Q: The target is a phage tail protein from Alphaproteobacteria.

Target sequence: MTLEEMLAQRDALLAARFRGVRTVEIDGRRVTYASDAEMAAALTDLERRIAATREGGRKRRILTSASKGL

Starting minibinder: SARALRRLLERLLRAKSPGERRRIRRALRRILGVLSEEDLEEIFRARSLEEIIRILERLRRRYMRRNSKPEIRRFIREYYNTAIRAIRQ

Folding the sequences together gives this model.
Amino acid sequence: MTLEEMLAQRDALLAARFRGVRTVEIDGRRVTYASDAEMAAALTDLERRIAATREGGRKRRILTSASKGL
Amino acid sequence: SARALRRLLERLLRAKSPGERRRIRRALRRILGVLSEEDLEEIFRARSLEEIIRILERLRRRYMRRNSKPEIRRFIREYYNTAIRAIRQ
Repeated sequence: MTLEEMLAQRDALLAARFRGVRTVEIDGRRVTYASDAEMAAALTDLERRIAATREGGRKRRILTSASKGL
Repeated sequence: SARALRRLLERLLRAKSPGERRRIRRALRRILGVLSEEDLEEIFRARSLEEIIRILERLRRRYMRRNSKPEIRRFIREYYNTAIRAIRQ
């Protein structure tokens, strides 16, 4: 899942929550949550993944003298 | 972006053909992706930017009344205020 897709999913979850619905459409798929609490948990997990992806995008420089072509 | 929203709404209000309206509506659905289809239809039927602003203000009030959690209320405010500012410039 790309960063753009994760951000769209986050907005979809937030929108569903403030509308009071438990069904979210993401990338053509429908997901129905059992409760708002389950949606909040999914949102927390998604925000952690977004943060990790942003950290990974600032990857440290790779240097290896033993590398063969990849 | 903010400029894209106002420009697309102005084009929708001036659109002369059903095909042009459909293309503009499709683009607006992407920009206003947080809005439900029902709420988008209200905006699509509006006859002026001023009416669109009034619709957005009404939707913001409705969702603020329905939600008590601070993080959700902040999201509602930020989303709707940003859209309204974009239409006003």

A: All structures and outcomes here are computed, with each effect judged by a structure predictor's score for the interface and nothing measured in a lab.

Q: The binder's Ile72, in helix 5, rests against target Arg17 and Phe18. What does Ile72Gln do?

A: Predicted binding is reduced. The model cannot place this variant on the target with confidence, so there are no new contacts to read. Glutamine brings a polar amide, which probably suits the phenylalanine ring and the carbon stem of the arginine less well than a hydrocarbon does.

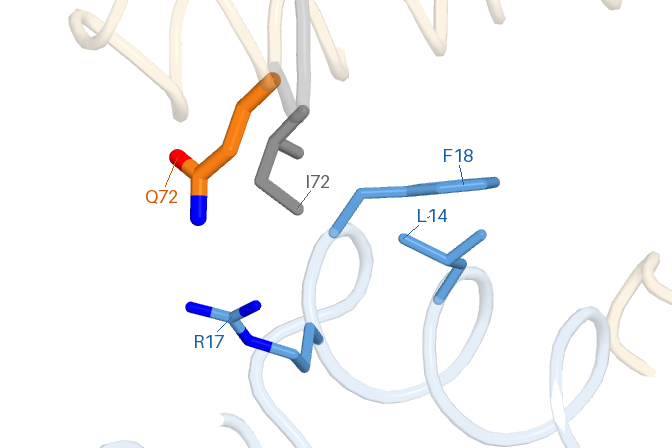
Ile72Gln is overlaid on the parent's pose near target Leu14, Arg17 and Phe18, with the old side chain gray, the new one orange and target residues blue. Dashes in these pictures mark polar contacts in a single prediction; some don't hold up in repeat predictions, and the text doesn't count them.

Q: Asn67, in a binder loop, lies against target Phe18 and hydrogen-bonds to its backbone. How does Asn67Ala fare?

A: It is disfavored by the calculation, and no reliable binding arrangement emerges. Alanine's methyl group cannot form the hydrogen bond and offers less surface, so the loop likely loses an anchor.

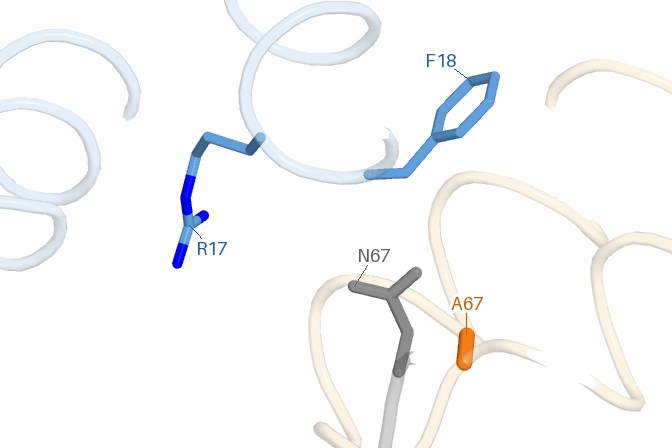
Asn67Ala is shown with target Arg17 and Phe18.

Q: What about Ile72Thr, replacing the binder isoleucine that meets target Arg17 and Phe18?

A: This variant is predicted to bind more weakly, and its position on the target is uncertain. Threonine is branched like isoleucine, but it is shorter and carries a hydroxyl, which may be costly to shield from water against a nonpolar surface.

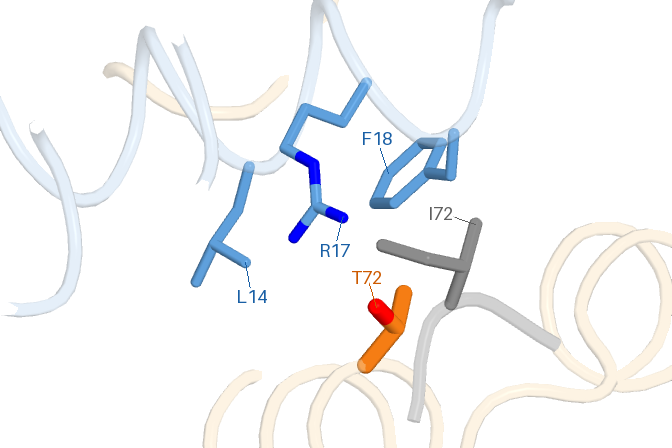
Ile72Thr appears beside target Leu14, Arg17 and Phe18.

Q: Asn67Ile puts a hydrophobic residue where the binder touches target Phe18 and bonds to its backbone. What follows?

A: It is inferior by the score, with no dependable model of the complex. Isoleucine has nonpolar surface to offer the ring but, like alanine, no side-chain group for the hydrogen bond. That suggests the bond matters more than extra hydrophobic bulk.

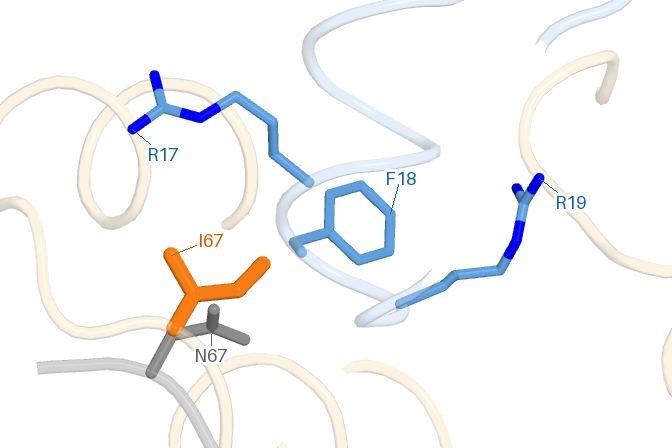
Asn67Ile is laid onto the parent's pose by target Arg17, Phe18 and Arg19.

Q: Binder Val34 sits in a loop, touching target Ala15 and Phe18 and making a backbone hydrogen bond to Arg19. What happens with Val34Pro?

A: Predicted affinity is lower, and the model settles on no convincing placement. Proline restricts the backbone and has no amide hydrogen, so it may disturb the loop shape that supports the bond to Arg19.

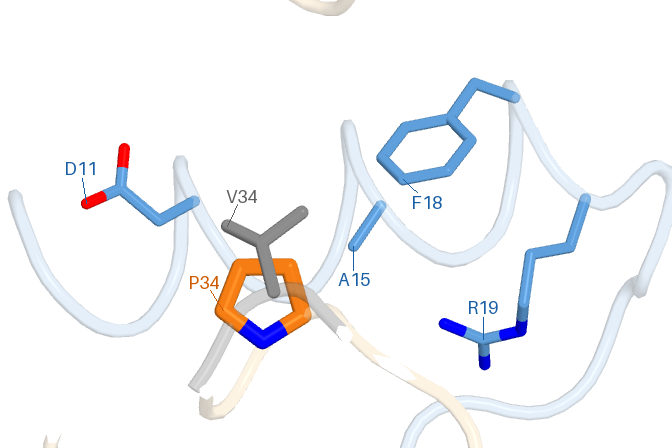
Val34Pro is drawn with target Asp11, Ala15, Phe18 and Arg19.

Q: And Ile76Gln, at a position in the binder's helix 5 that leans on target Phe18?

A: The calculation disfavors it and yields no trustworthy contacts. An amide is presumably a poorer partner for the aromatic ring than isoleucine is. The starting design remains the parent sequence.

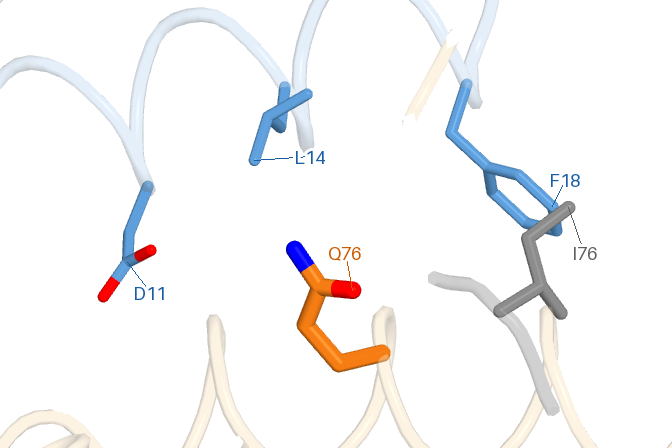
Ile76Gln is seen with target Asp11, Leu14 and Phe18.

Q: Ile72Val trims a carbon from the binder side chain facing target Arg17 and Phe18. What is the result?

A: Predicted binding is improved, and this variant becomes the parent sequence. Val72 still touches both residues. Elsewhere, binder Ser36 leaves target Arg19, while binder Lys69 loses its salt bridge with target Asp36 and no longer sits near the like charge of Arg17. A smaller side chain that stays nonpolar may let the helix seat better, and less charge repulsion could contribute.

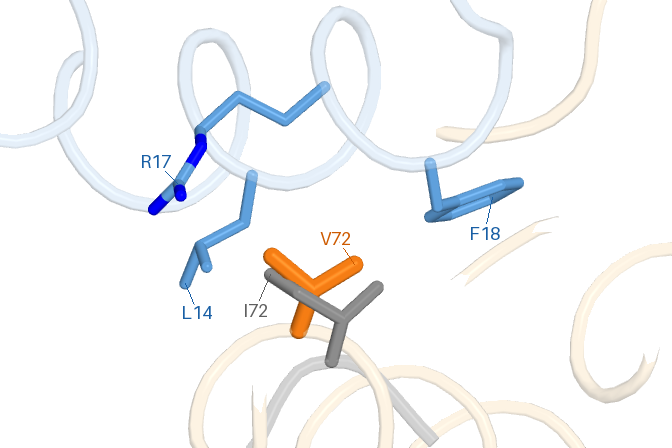
Ile72Val is shown near target Leu14, Arg17 and Phe18.

Q: On that parent, how does Asn67Tyr do, replacing the binder's hydrogen-bonding contact with target Phe18?

A: It is strongly disfavored by the calculation, and the binder has no well-defined position. Tyrosine's hydroxyl lies at the far end of a large ring, probably too distant to reproduce asparagine's bond. With alanine and isoleucine also disfavored, the site seems to need a short polar side chain.

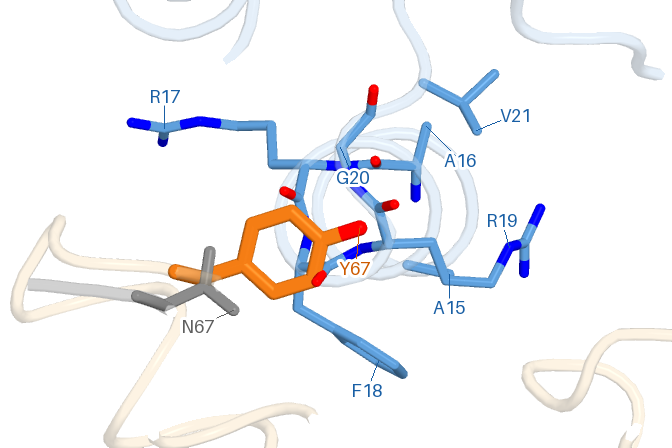
Asn67Tyr is superimposed on the parent's pose alongside target residues Ala15 through Val21.

Q: Tyr63, in the binder's helix 4, lies against target Phe18 and Arg19. What does Tyr63Phe give?

A: Predicted affinity is much lower, and the complex cannot be modelled with confidence. Only the hydroxyl is removed, so it appears important, perhaps for the polar surroundings of Arg19. The parent shows no hydrogen bond from it to the target, however, so the contacts do not explain the size of the effect.

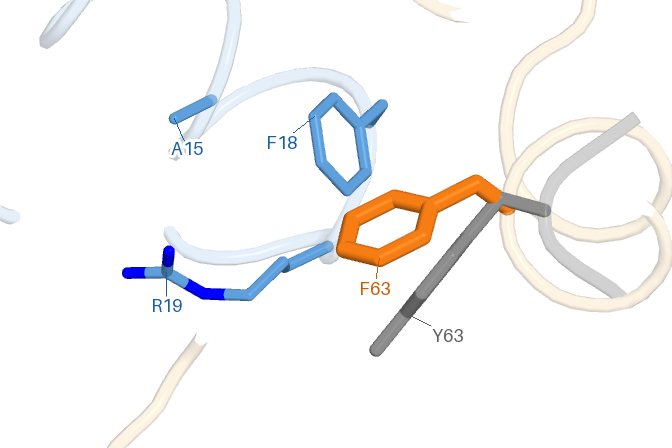
Tyr63Phe is placed on the parent's pose with target Ala15, Phe18 and Arg19.

Q: What about Ile76Lys, where the binder's isoleucine contacts target Phe18?

A: The variant is predicted to bind more weakly and has no reliable placement. Lysine brings a positive charge toward a ring flanked by target Arg17 and Arg19. Since neutral glutamine is also disfavored, the shared cause is more likely the loss of hydrophobic packing.

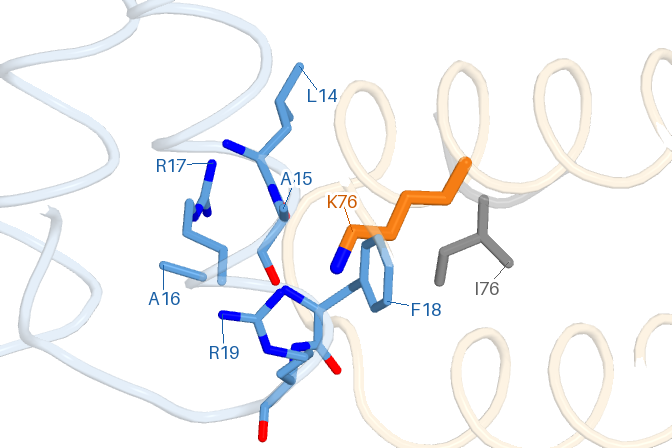
Ile76Lys is overlaid on the parent's pose near target residues Leu14 through Arg19.

Q: Binder Thr82, in helix 5, has no consistent contact with the target. How does Thr82Met compare?

A: It is superior by the score and joins the parent sequence. Met82 has no consistent contact either, so the interface offers no explanation. Methionine suits a helix better than threonine does and might steady this one.

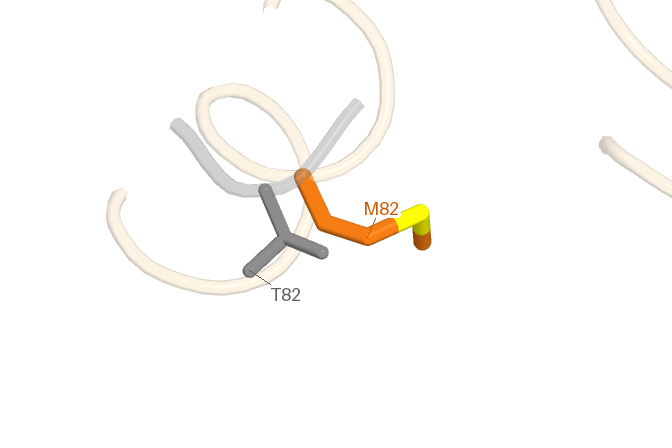
Thr82Met is shown with no target residue close enough to draw.

Q: Val34Leu lengthens the binder loop residue that touches target Ala15 and Phe18 and has a backbone bond to Arg19. What is predicted?

A: It is predicted to bind more tightly, and the substitution is carried forward. Leu34 lies against target Asp11 and Ala15, while the Phe18 contact and the Arg19 bond are absent from this model. Leucine's longer reach probably lets it cover a further turn of the target helix.

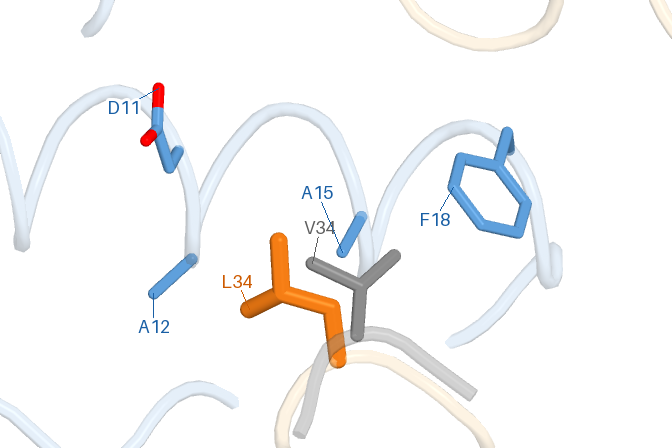
Val34Leu appears with target Asp11, Ala12, Ala15 and Phe18.

Q: Leu59, in the binder's helix 4, makes no lasting contact with the target. What does Leu59Asp do?

A: The calculation favors it, so Asp59 enters the parent sequence. It too makes no lasting contact, leaving the gain unexplained by direct interactions. One possibility is that a negative charge offsets some of the positive charge on this arginine-rich binder.

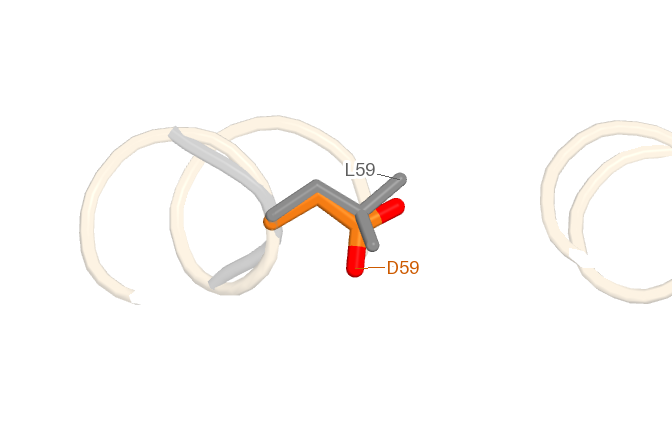
Leu59Asp is pictured without target residues, as none lies near enough.

Q: Binder Phe75, in helix 5, now spans target Asp11, Leu14, Ala15 and Phe18. How does Phe75Ile fare?

A: Predicted binding is greatly reduced, and no credible arrangement of the two proteins emerges. Isoleucine is hydrophobic, but it likely cannot cover this stretch of helix as a broad, flat ring does, and it offers Phe18 no aromatic partner.

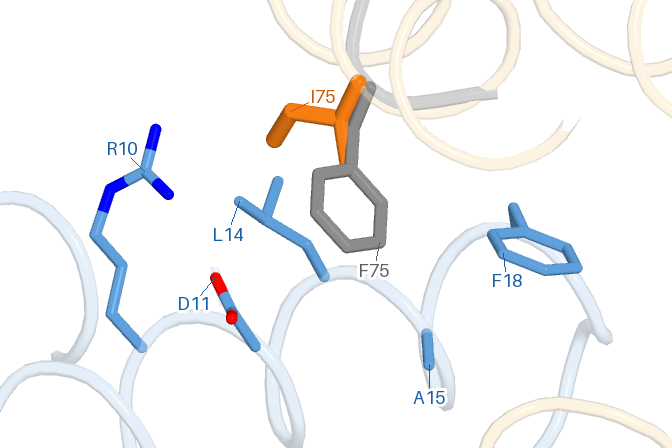
Phe75Ile is laid onto the parent's pose beside target Arg10, Asp11, Leu14, Ala15 and Phe18.

Q: What happens with Val72Tyr, where the binder's valine meets target Arg17 and Phe18?

A: It is far inferior by the score. Tyr72 touches target Leu14, Arg17 and Phe18 and hydrogen-bonds to Arg17, and binder Leu34 gains target Ala12. However, the parent's salt bridge from binder Glu71 to Arg17 is lost, as is the contact of binder Tyr80 with Phe18, and binder Lys69 comes near Arg17 again. The large ring seems to gain its own contacts at the expense of its neighbors' fit.

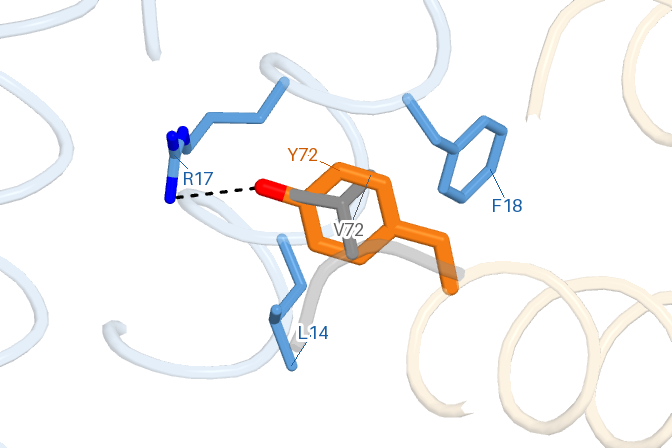
Val72Tyr is drawn with target Leu14, Arg17 and Phe18.

Q: Leu35, in a binder loop, only grazes target Arg19. What about Leu35Gln?

A: Predicted binding is essentially unchanged, and the parent sequence keeps leucine. Gln35 brushes Arg19 just as lightly, which suggests that this side chain adds little to the interface in either form.

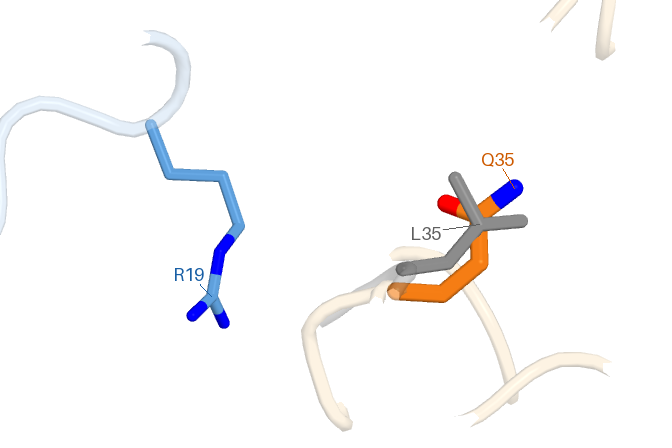
Leu35Gln is shown next to target Arg19.

Q: Val72Thr swaps a methyl for a hydroxyl on the binder residue against target Arg17 and Phe18. What follows?

A: Predicted affinity is far lower. Thr72 keeps the Phe18 contact but loses Arg17. Because threonine and valine have nearly the same shape, polarity is the likely cause, in line with the earlier threonine and glutamine variants here.

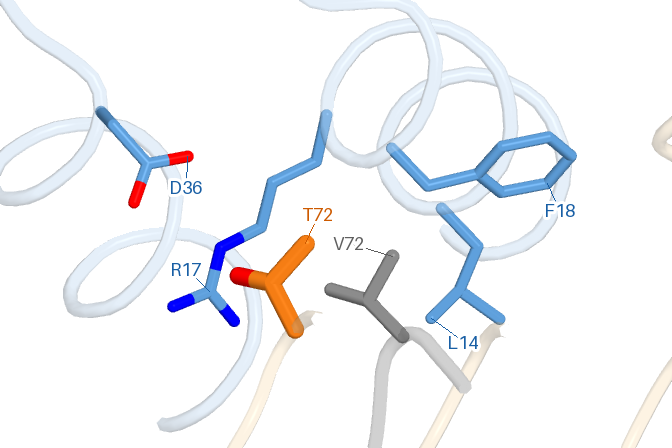
Val72Thr is seen with target Leu14, Arg17, Phe18 and Asp36.

Q: In the current parent, binder Leu34 touches target Asp11 and Ala15 and again shows the backbone bond to Arg19. What does Leu34Tyr do?

A: The two are about equal by the score, so leucine stays. Tyr34 keeps those interactions and adds target Ala12. Binder Glu71 gains a contact with target Leu14, while binder Tyr63 loses its contact with Arg19. There appears to be room for a ring here, with gains and losses perhaps cancelling.

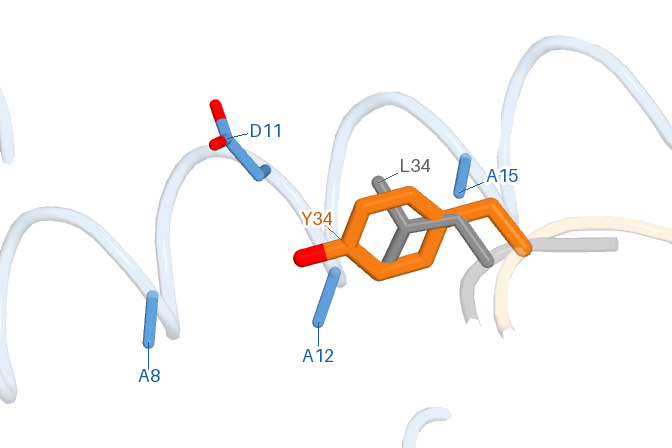
Leu34Tyr appears beside target Ala8, Asp11, Ala12 and Ala15.

Q: Which design is best overall?

A: The one carrying Val34Leu + Leu59Asp + Ile72Val + Thr82Met. It is predicted to bind far more tightly than the starting design, and its interface is modelled with confidence.

Final sequence: SARALRRLLERLLRAKSPGERRRIRRALRRILGLLSEEDLEEIFRARSLEEIIRILERDRRRYMRRNSKPEVRRFIREYYNMAIRAIRQ

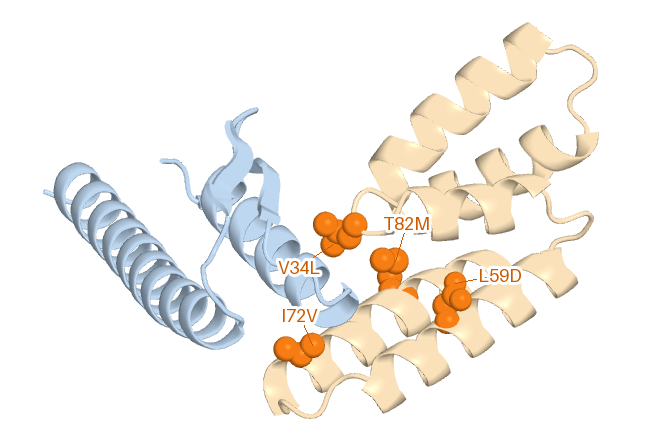
The whole final complex is shown with the target pale blue, the binder pale orange and the side chains that differ from the start as orange spheres.

Q: What does this target want from a binder?

A: The predictions favor a binder that surrounds target Phe18, here with Tyr63, Asn67, Val72, Phe75, Ile76 and Tyr80. They prefer tyrosine with its hydroxyl at 63, asparagine at 67 to bond with the target backbone, a small nonpolar side chain at 72, an aromatic ring at 75 and a hydrophobic residue at 76. Beside that core, leucine or tyrosine at binder position 34 covers target Asp11 and Ala15, with a backbone bond to Arg19. Binder Glu71 pairs with target Arg17, although neither Glu71 nor Tyr80 is tested by substitution. Away from the contact surface, binder Asp59 and Met82 are favored for uncertain reasons.

The calculations argue against polar or charged residues at 72 and 76, a bulky ring at 72, proline at 34 and replacing Asn67. Even the seemingly mild Tyr63Phe and Phe75Ile carry a large cost in predicted binding.